# Shaping a nanobody against a Streptomyces immunity protein

The target is a SUKH-4 family immunity protein from an unclassified Streptomyces, possibly one domain of it: MARTVPGQEVHVRREARQAQGPPEACRSWLRVGYFPTAIAALNPADGRIYEFSHDGDGNPVLIHRNVESLVRSLIVLKKFCEEREENEDLDPQELRRRIEAFDDLPFAVERSEWNRMYEEIVDGIF

The starting nanobody, numbered sequentially along its chain: QVKLEESGGGLVQAGRSLRLSCAASEHRFSDFVMGWFRQAPGKERESVAVIQVYDGETSYADSVKGRFTISRDNAKKTLYLQMNSLKPEDTAVYYCAARRWYMPRFHSWGQGTQVTVSS

Structure prediction before any mutation:
């Protein structure tokens, strides 16, 4: 029974502002959240979520089919990390499996923030 | 693991101030939630102050609100604790700690630095 309530366990903040330095086509996108090293933004033309990495080449990376997927994925991440603290044997691939049950985009591009977090969890680099 | 090194502890008279520093060896410093914890003799370790490195949002234990300020310098990858109006009750070993933003508990800890507040 997954909760999809933004802001209860995960902060998702809607900001309507243009990011300085993005490609011109992306200037009107809505900032809908962030990872520490990347900004998540909604493209109003297709309803999808893209990330802009602070270390990247400025091009968006498609990471979620919609805002609901982003919120659900963050809830899954929080719950998975809490469960793993109680059960060290919980397979890190379970995180990926749970998210891919409803959206296969977060892990599709190797450089996405989702893949980076997954690798950190697998490698135990905390 | 992130390597953390505290400095700035010492003996200080009540009412005076002290500033602690914690240097972090980590490429992605902004990924962390960092904090100061303390442990007095015979007591359990307790949270003093926590900061989200990325956006600077902070929280404090009630016993230190208004007297202690946590801050960080992203360029120097350094965490600070400014401790004003020190009381004998603040005497403890102070630890710097870090966790990645998505983890529920702190797993990286410094060696600790002693703060002793005399009457």
């Amino acid at each position: 029974m997954a909760r999809t309530v933004p802001g209860q366990e995960v902060h998702v903040r809607r900001e309507a502002r243009q990011a300085q330095g993005p490609p011109e086509a992306c200037r009107s996108w809505l900032r809908v959240g962030y990872f520490p090293t990347a900004i998540a933004a909604l493209n109003p033309a297709d309803g999808r979520i893209y990330e802009f990495s602070h270390d990247g080449d400025g091009n968006p990376v498609l990471i979620h089919r919609n805002v609901e997927s982003l919120v659900r994925s963050l809830i899954v991440l929080k719950k998975f990390c809490e469960e793993r603290e109680e059960n060290e044997d919980l397979d890190p691939q379970e995180l990926r499996r749970r998210i891919e049950a409803f959206d296969d985009l977060p892990f599709a591009v190797e450089r996405s923030e989702w893949n980076r977090m997954y690798e950190e969890i697998v490698d135990g680099i905390f | 693991q992130v390597k953390l090194e505290e400095s700035g502890g010492g003996l200080v008279q009540a009412g005076r101030s002290l500033r602690l520093s914690c240097a972090a060896s980590e490429h992605r410093f902004s990924d962390f939630v960092m904090g100061w914890f303390r442990q007095a003799p015979g007591k359990e370790r307790e949270s003093v102050a926590v900061i989200q490195v990325y956006d600077g949002e902070t929280s404090y234990a009630d016993s230190v609100k208004g007297r202690f300020t946590i801050s960080r310098d992203n360029a120097k990858k350094t965490l600070y604790l400014q401790m004003n109006s020190l009381k004998p009750e603040d005497t403890a070993v102070y630890y710097c700690a870090a966790r990645r933003w998505y983890m529920p508990r702190f797993h990286s800890w410094g060696q600790g630095t002693q703060v002793t507040v005399s009457s």

All structures and outcomes here are computed predictions, not measurements.

## CDR3 and its neighbouring loops

Would you expect W101I+Y102V to help this nanobody engage the target? No, it should greatly hinder engagement. These CDR3 rings both rest on target L77 and M117, and Y102 hydrogen-bonds to target E120. The variant has no reliable pose, perhaps because small branched side chains cover that hydrophobic patch poorly.

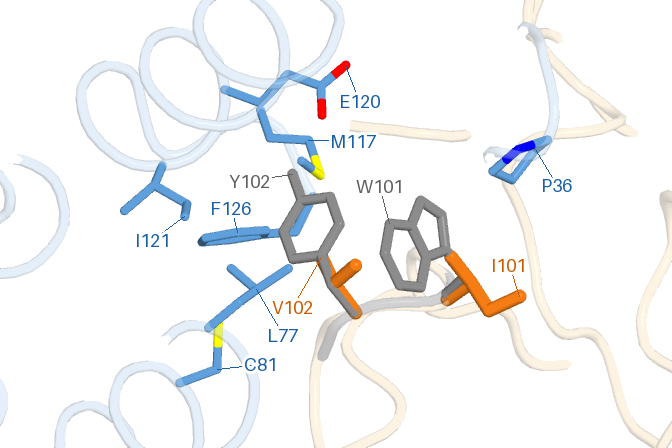
W101I+Y102V overlaid on the earlier pose, with old side chains gray, new ones orange and target residues, including L77 and M117, blue. In every panel, a dashed line is a polar contact in that particular model; only those that persist from model to model count as bonds in the text.

Is D55E+H107I better, worse or a tie? Far worse, by prediction. In a shifted pose, E55 only grazes target V12 and Y34, while I107 loses the histidine's hydrogen bond to target E85. A new bond from binder Y54 to target H54 apparently cannot compensate.

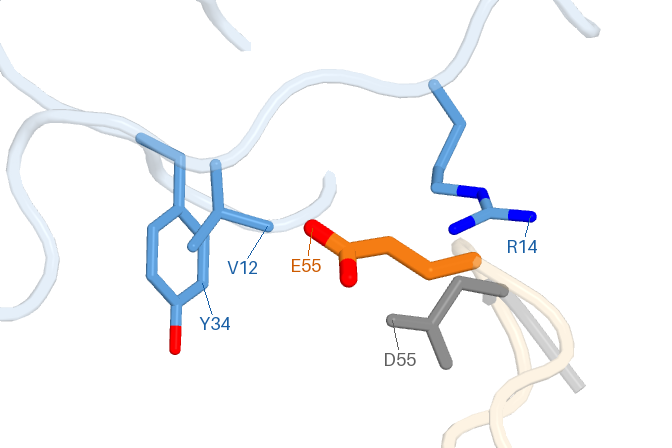
D55E with target V12, R14 and Y34.

Would swapping in Y102F+R105N be an upgrade? No, a large predicted downgrade, with no dependable pose. R105 originally lies against target E85. Phenylalanine keeps the ring at 102 but lacks the hydroxyl that bonds to target E120, a possible cause.

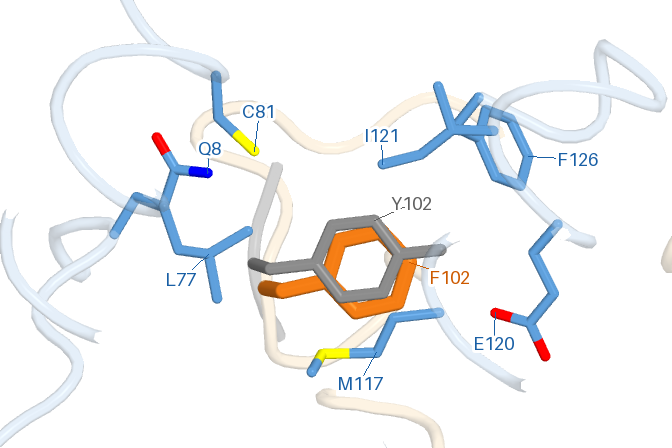
Y102F with target M117, E120 and I121.

Should S30E+M103F help? No, predicted engagement seems unaffected. S30 only brushes target P36 and T37, whereas E30 forms a salt bridge with target R14. F103 keeps methionine's contacts with target C81 and F126 and adds I121. The extra contacts bring no clear benefit, so the starting design remains the incumbent.

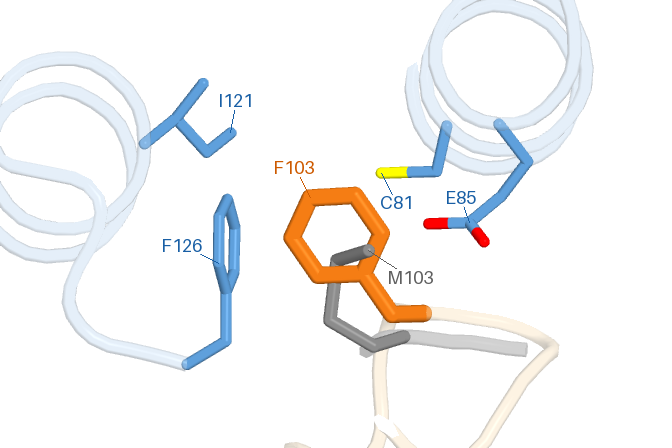
M103F with target C81, I121 and F126.

How would you tag D55S+Y102S: better, worse or tie? Much worse, as modelled, with no trustworthy pose. D55 has no stable target partner, so the likelier cost is losing the Y102 ring from target L77, M117 and I121.

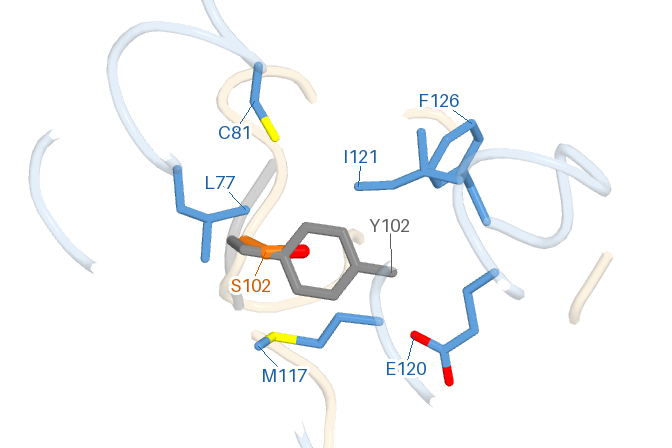
Y102S overlaid on the earlier pose, with target L77, M117 and I121.

Suppose S30G+Y102H goes in: is that an upgrade? No, a steep predicted downgrade, and the placement becomes uncertain. S30 has little contact to lose. Histidine, shorter and more polar than tyrosine, may struggle to cover the hydrophobic patch while reaching target E120.

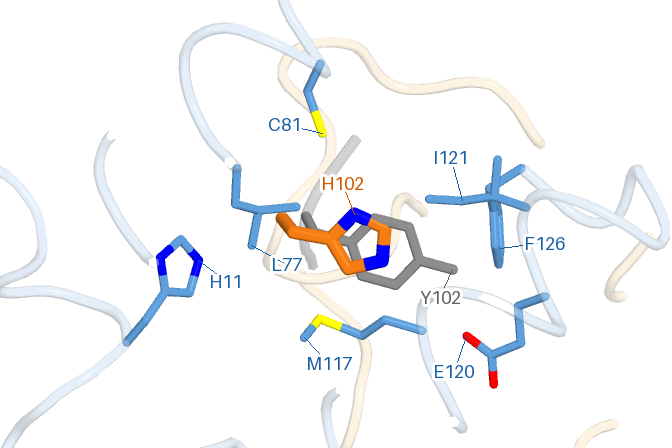
Y102H with target L77, M117 and E120.

Would you expect R100A+Y102R to help? No, it should badly hinder engagement, and no clear pose emerges. Alanine cannot reproduce R100's salt bridge to target E120 or its hydrogen bond to the target I125 backbone. Arginine at 102 probably suits tyrosine's hydrophobic surroundings poorly.

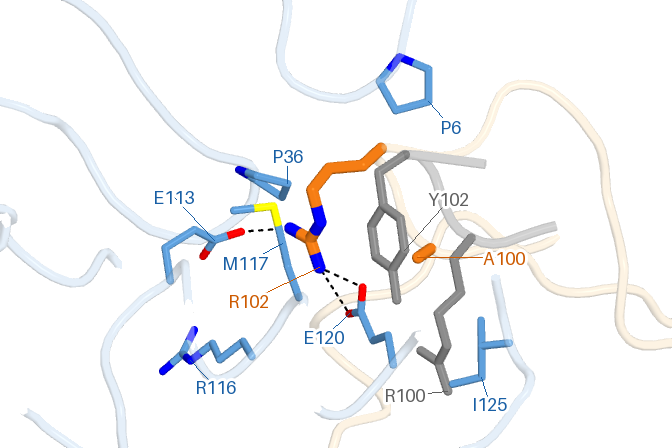
R100A+Y102R with target M117, E120 and I125.

## Around the target's glutamates

Is D31S+M103R better, worse or level? Better, by prediction, and it becomes the incumbent. D31 in CDR1 sits near target E113 and E120, so neutral serine, which rests on target P36, may relieve repulsion. As the pose shifts, R103 keeps contact with target F126 and trades C81 packing for a salt bridge to target E85. This round cannot separate the two mutations.

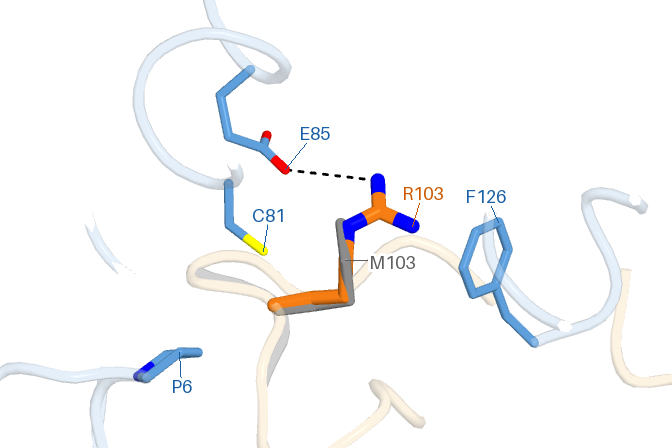
M103R with target C81, E85 and F126.

Would Y54F+R100S upgrade this new incumbent? No, it is a large predicted downgrade. F54 keeps tyrosine's packing on target Y34 and P36 and adds target H54. S100 still touches target F126 but loses the E120 salt bridge, plausibly the greater cost. The pose moves, and new contacts from binder R103 and H107 to target F126 do not rescue it.

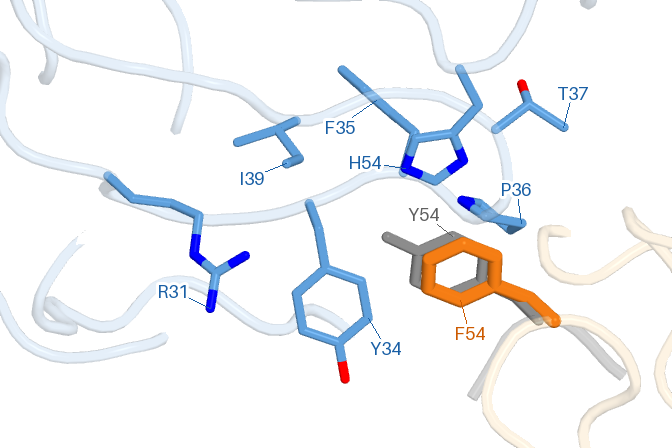
Y54F with target Y34, P36 and H54.

Should S59A+R100K aid engagement? No, it is expected to hinder it severely. Position 59 has no steady contact before or after, and lysine retains both the salt bridge to target E120 and the packing on F126. The pose shifts and binder H107 reaches target F126, but the contacts do not explain the loss.

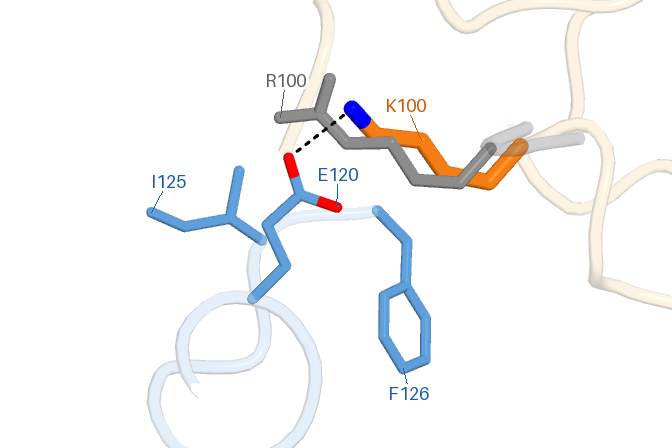
R100K with target E120, I125 and F126.

Which fits Y54V+P104G: better, worse or tie? Far worse, as computed, without a reliable pose. In the incumbent, Y54 lies on target Y34 and P36, and P104 on target C81 and E85. Both replacements offer less surface, and glycine may loosen CDR3.

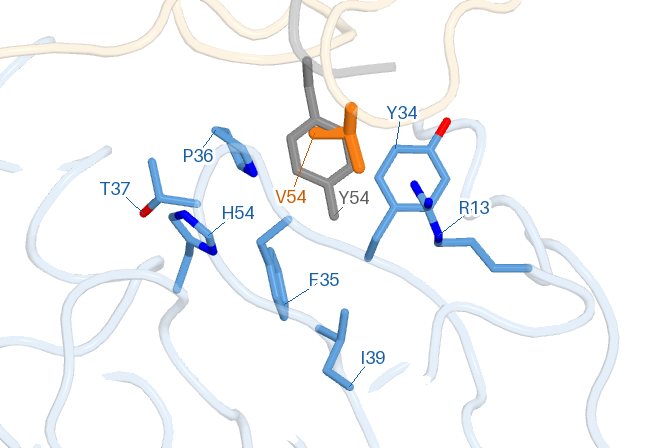
Y54V with target Y34, P36 and H54.

Suppose Y102H+H107P is swapped in: does binding improve? No, the prediction is a major downgrade with no settled pose. The original residues hydrogen-bond to target E120 and E85 respectively. Histidine may fall short of the first, and proline cannot donate a bond to the second.

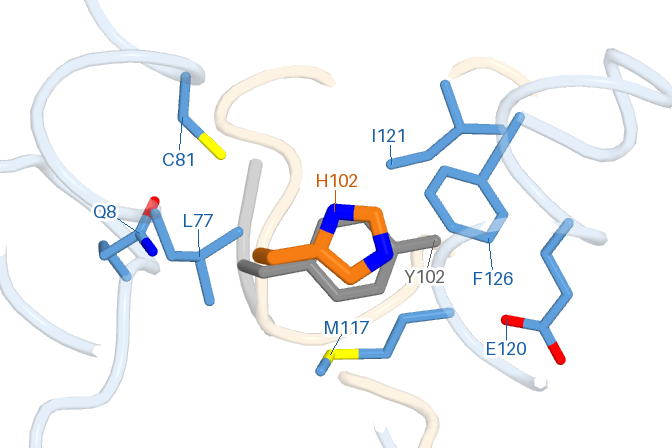
Y102H with target M117, E120 and I121.

Would you expect Y102F+H107S to help? No, it should strongly hinder engagement, and the pose is again uncertain. The same hydrogen bonds are probably at stake, since phenylalanine has no hydroxyl and serine has less reach than histidine.

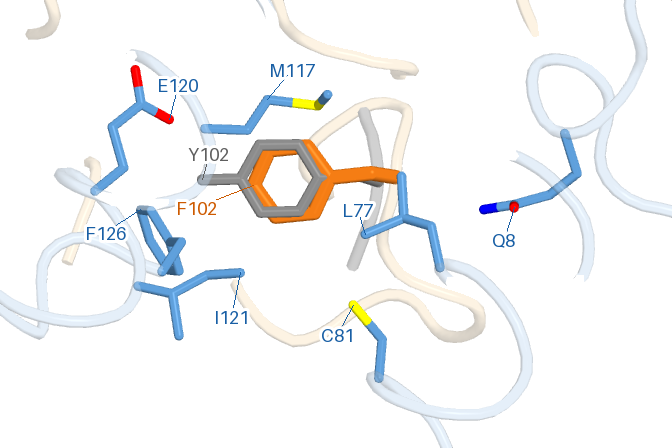
Y102F with target L77, M117 and E120.

## CDR3 and the edges of the site

Does R99Y+R103W come out better, worse or tied? Much worse, by prediction, with no convincing placement. Tryptophan cannot form R103's salt bridge with target E85 and may be too bulky beside target F126. R99 has no steady target contact, though replacing it could alter the loop's shape.

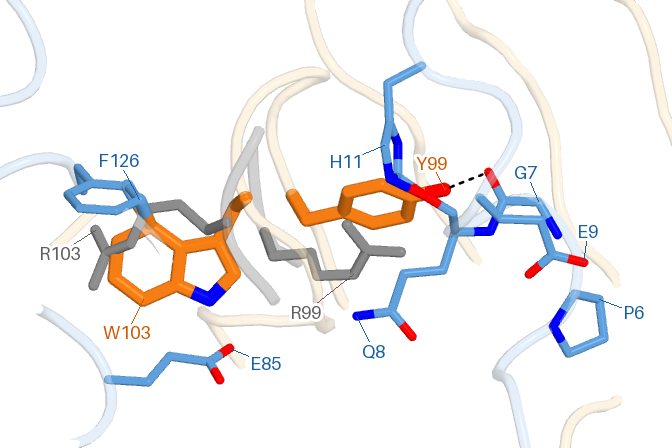
R99Y+R103W with target E85 and F126.

Would S30L+E57I be an upgrade? No, more of a wash in predicted binding, so the incumbent stays. Like serine, L30 merely skims target P36 and T37, now also brushing H54. I57 gives up a faint contact with target R3. Both positions appear peripheral.

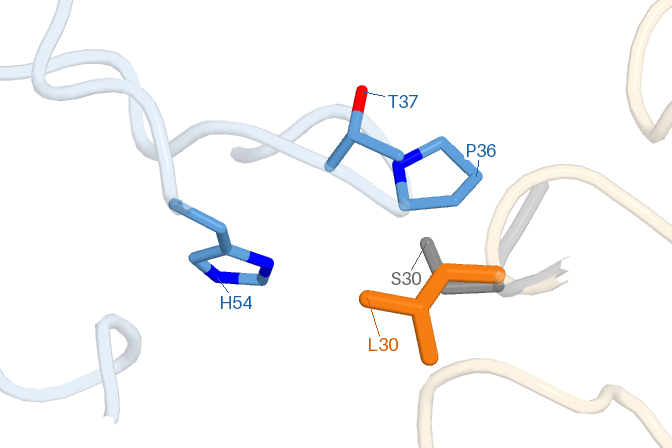
S30L with target P36, T37 and H54.

Should R100G+R105P help the nanobody engage? No, it should be a severe hindrance, and no dependable pose appears. In the incumbent these arginines form salt bridges with target E120 and E85 respectively. Both charges disappear, and glycine and proline may also distort CDR3.

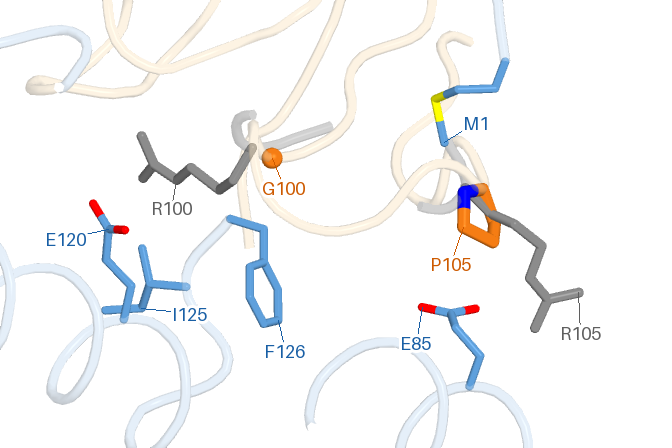
R100G+R105P overlaid on the earlier pose, with target E85 and E120.

Is R103M+R105N better, worse or a tie? Better, as modelled, and it becomes the incumbent. Both arginines give up salt bridges to target E85. In a shifted pose, M103 lies against target C81, E85 and F126, N105 hydrogen-bonds to E85, and binder H107 gains contact with F126. Close packing and neutral donors may suit this spot better than paired positive charges, though neither mutation is tested alone.

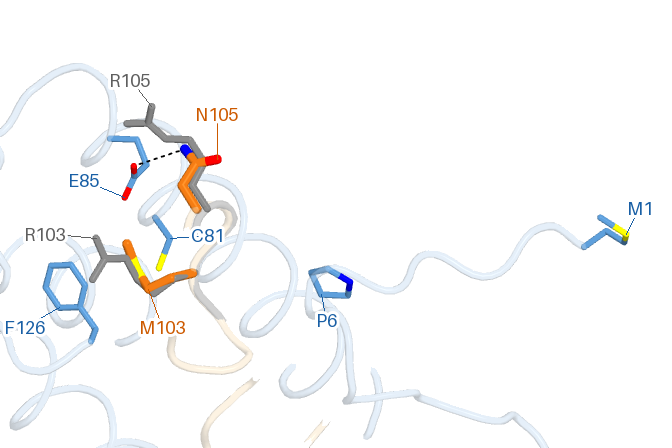
R103M+R105N with target C81, E85 and F126.

Suppose E26P+Y102E goes in: would that be an upgrade? No, a large predicted downgrade without a credible pose. E26 only grazes target I125. Glutamate at 102 would replace a hydrophobic ring with a negative charge near target E120, probably the larger problem.

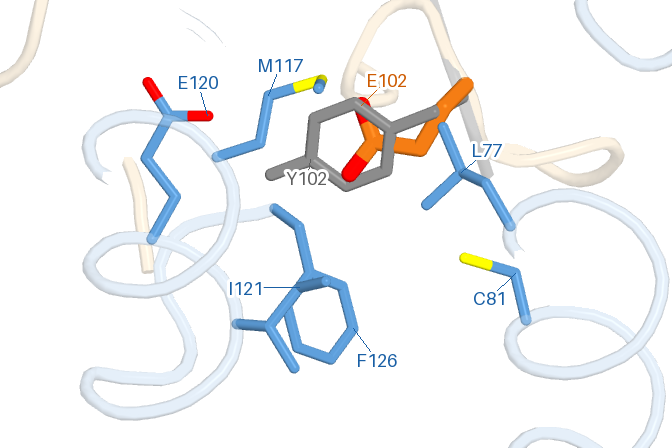
Y102E overlaid on the earlier pose, with target M117, E120 and I121.

## The whole interface

The best design carries D31S+R105N, with position 103 back to its original methionine. It is predicted to bind far better than the start, with moderate confidence in the modelled interface.

Its sequence: QVKLEESGGGLVQAGRSLRLSCAASEHRFSSFVMGWFRQAPGKERESVAVIQVYDGETSYADSVKGRFTISRDNAKKTLYLQMNSLKPEDTAVYYCAARRWYMPNFHSWGQGTQVTVSS

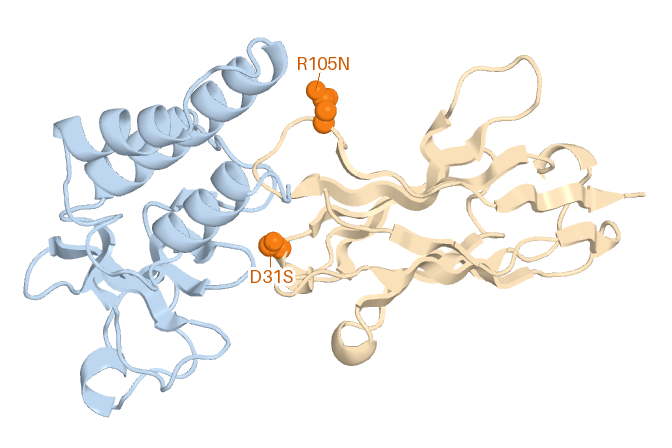
The final complex, with the target pale blue, the binder pale orange and the D31S+R105N side chains as orange spheres.

What does this target want from a binder? The predictions favor a CDR3 that lays W101 and Y102 on the hydrophobic surface around target L77 and M117, with both Y102 and R100 engaging target E120. Every variant replacing one of these binder residues fares far worse, even with phenylalanine at 102 or lysine at 100, although each also carries a second mutation.

Around target C81, E85 and F126, they favor packing from M103 and P104 and hydrogen bonds from N105 and H107. Outside CDR3, binder R28 pairs with target E113 and E120, and binder Y54 rests on target P36 and H54. Neutral serine appears to suit binder position 31, while positions 30 and 57 tolerate some change without evident gain.

The predictions argue against placing acidic side chains near the target's glutamates, shrinking the central aromatics, or introducing glycine or proline into CDR3.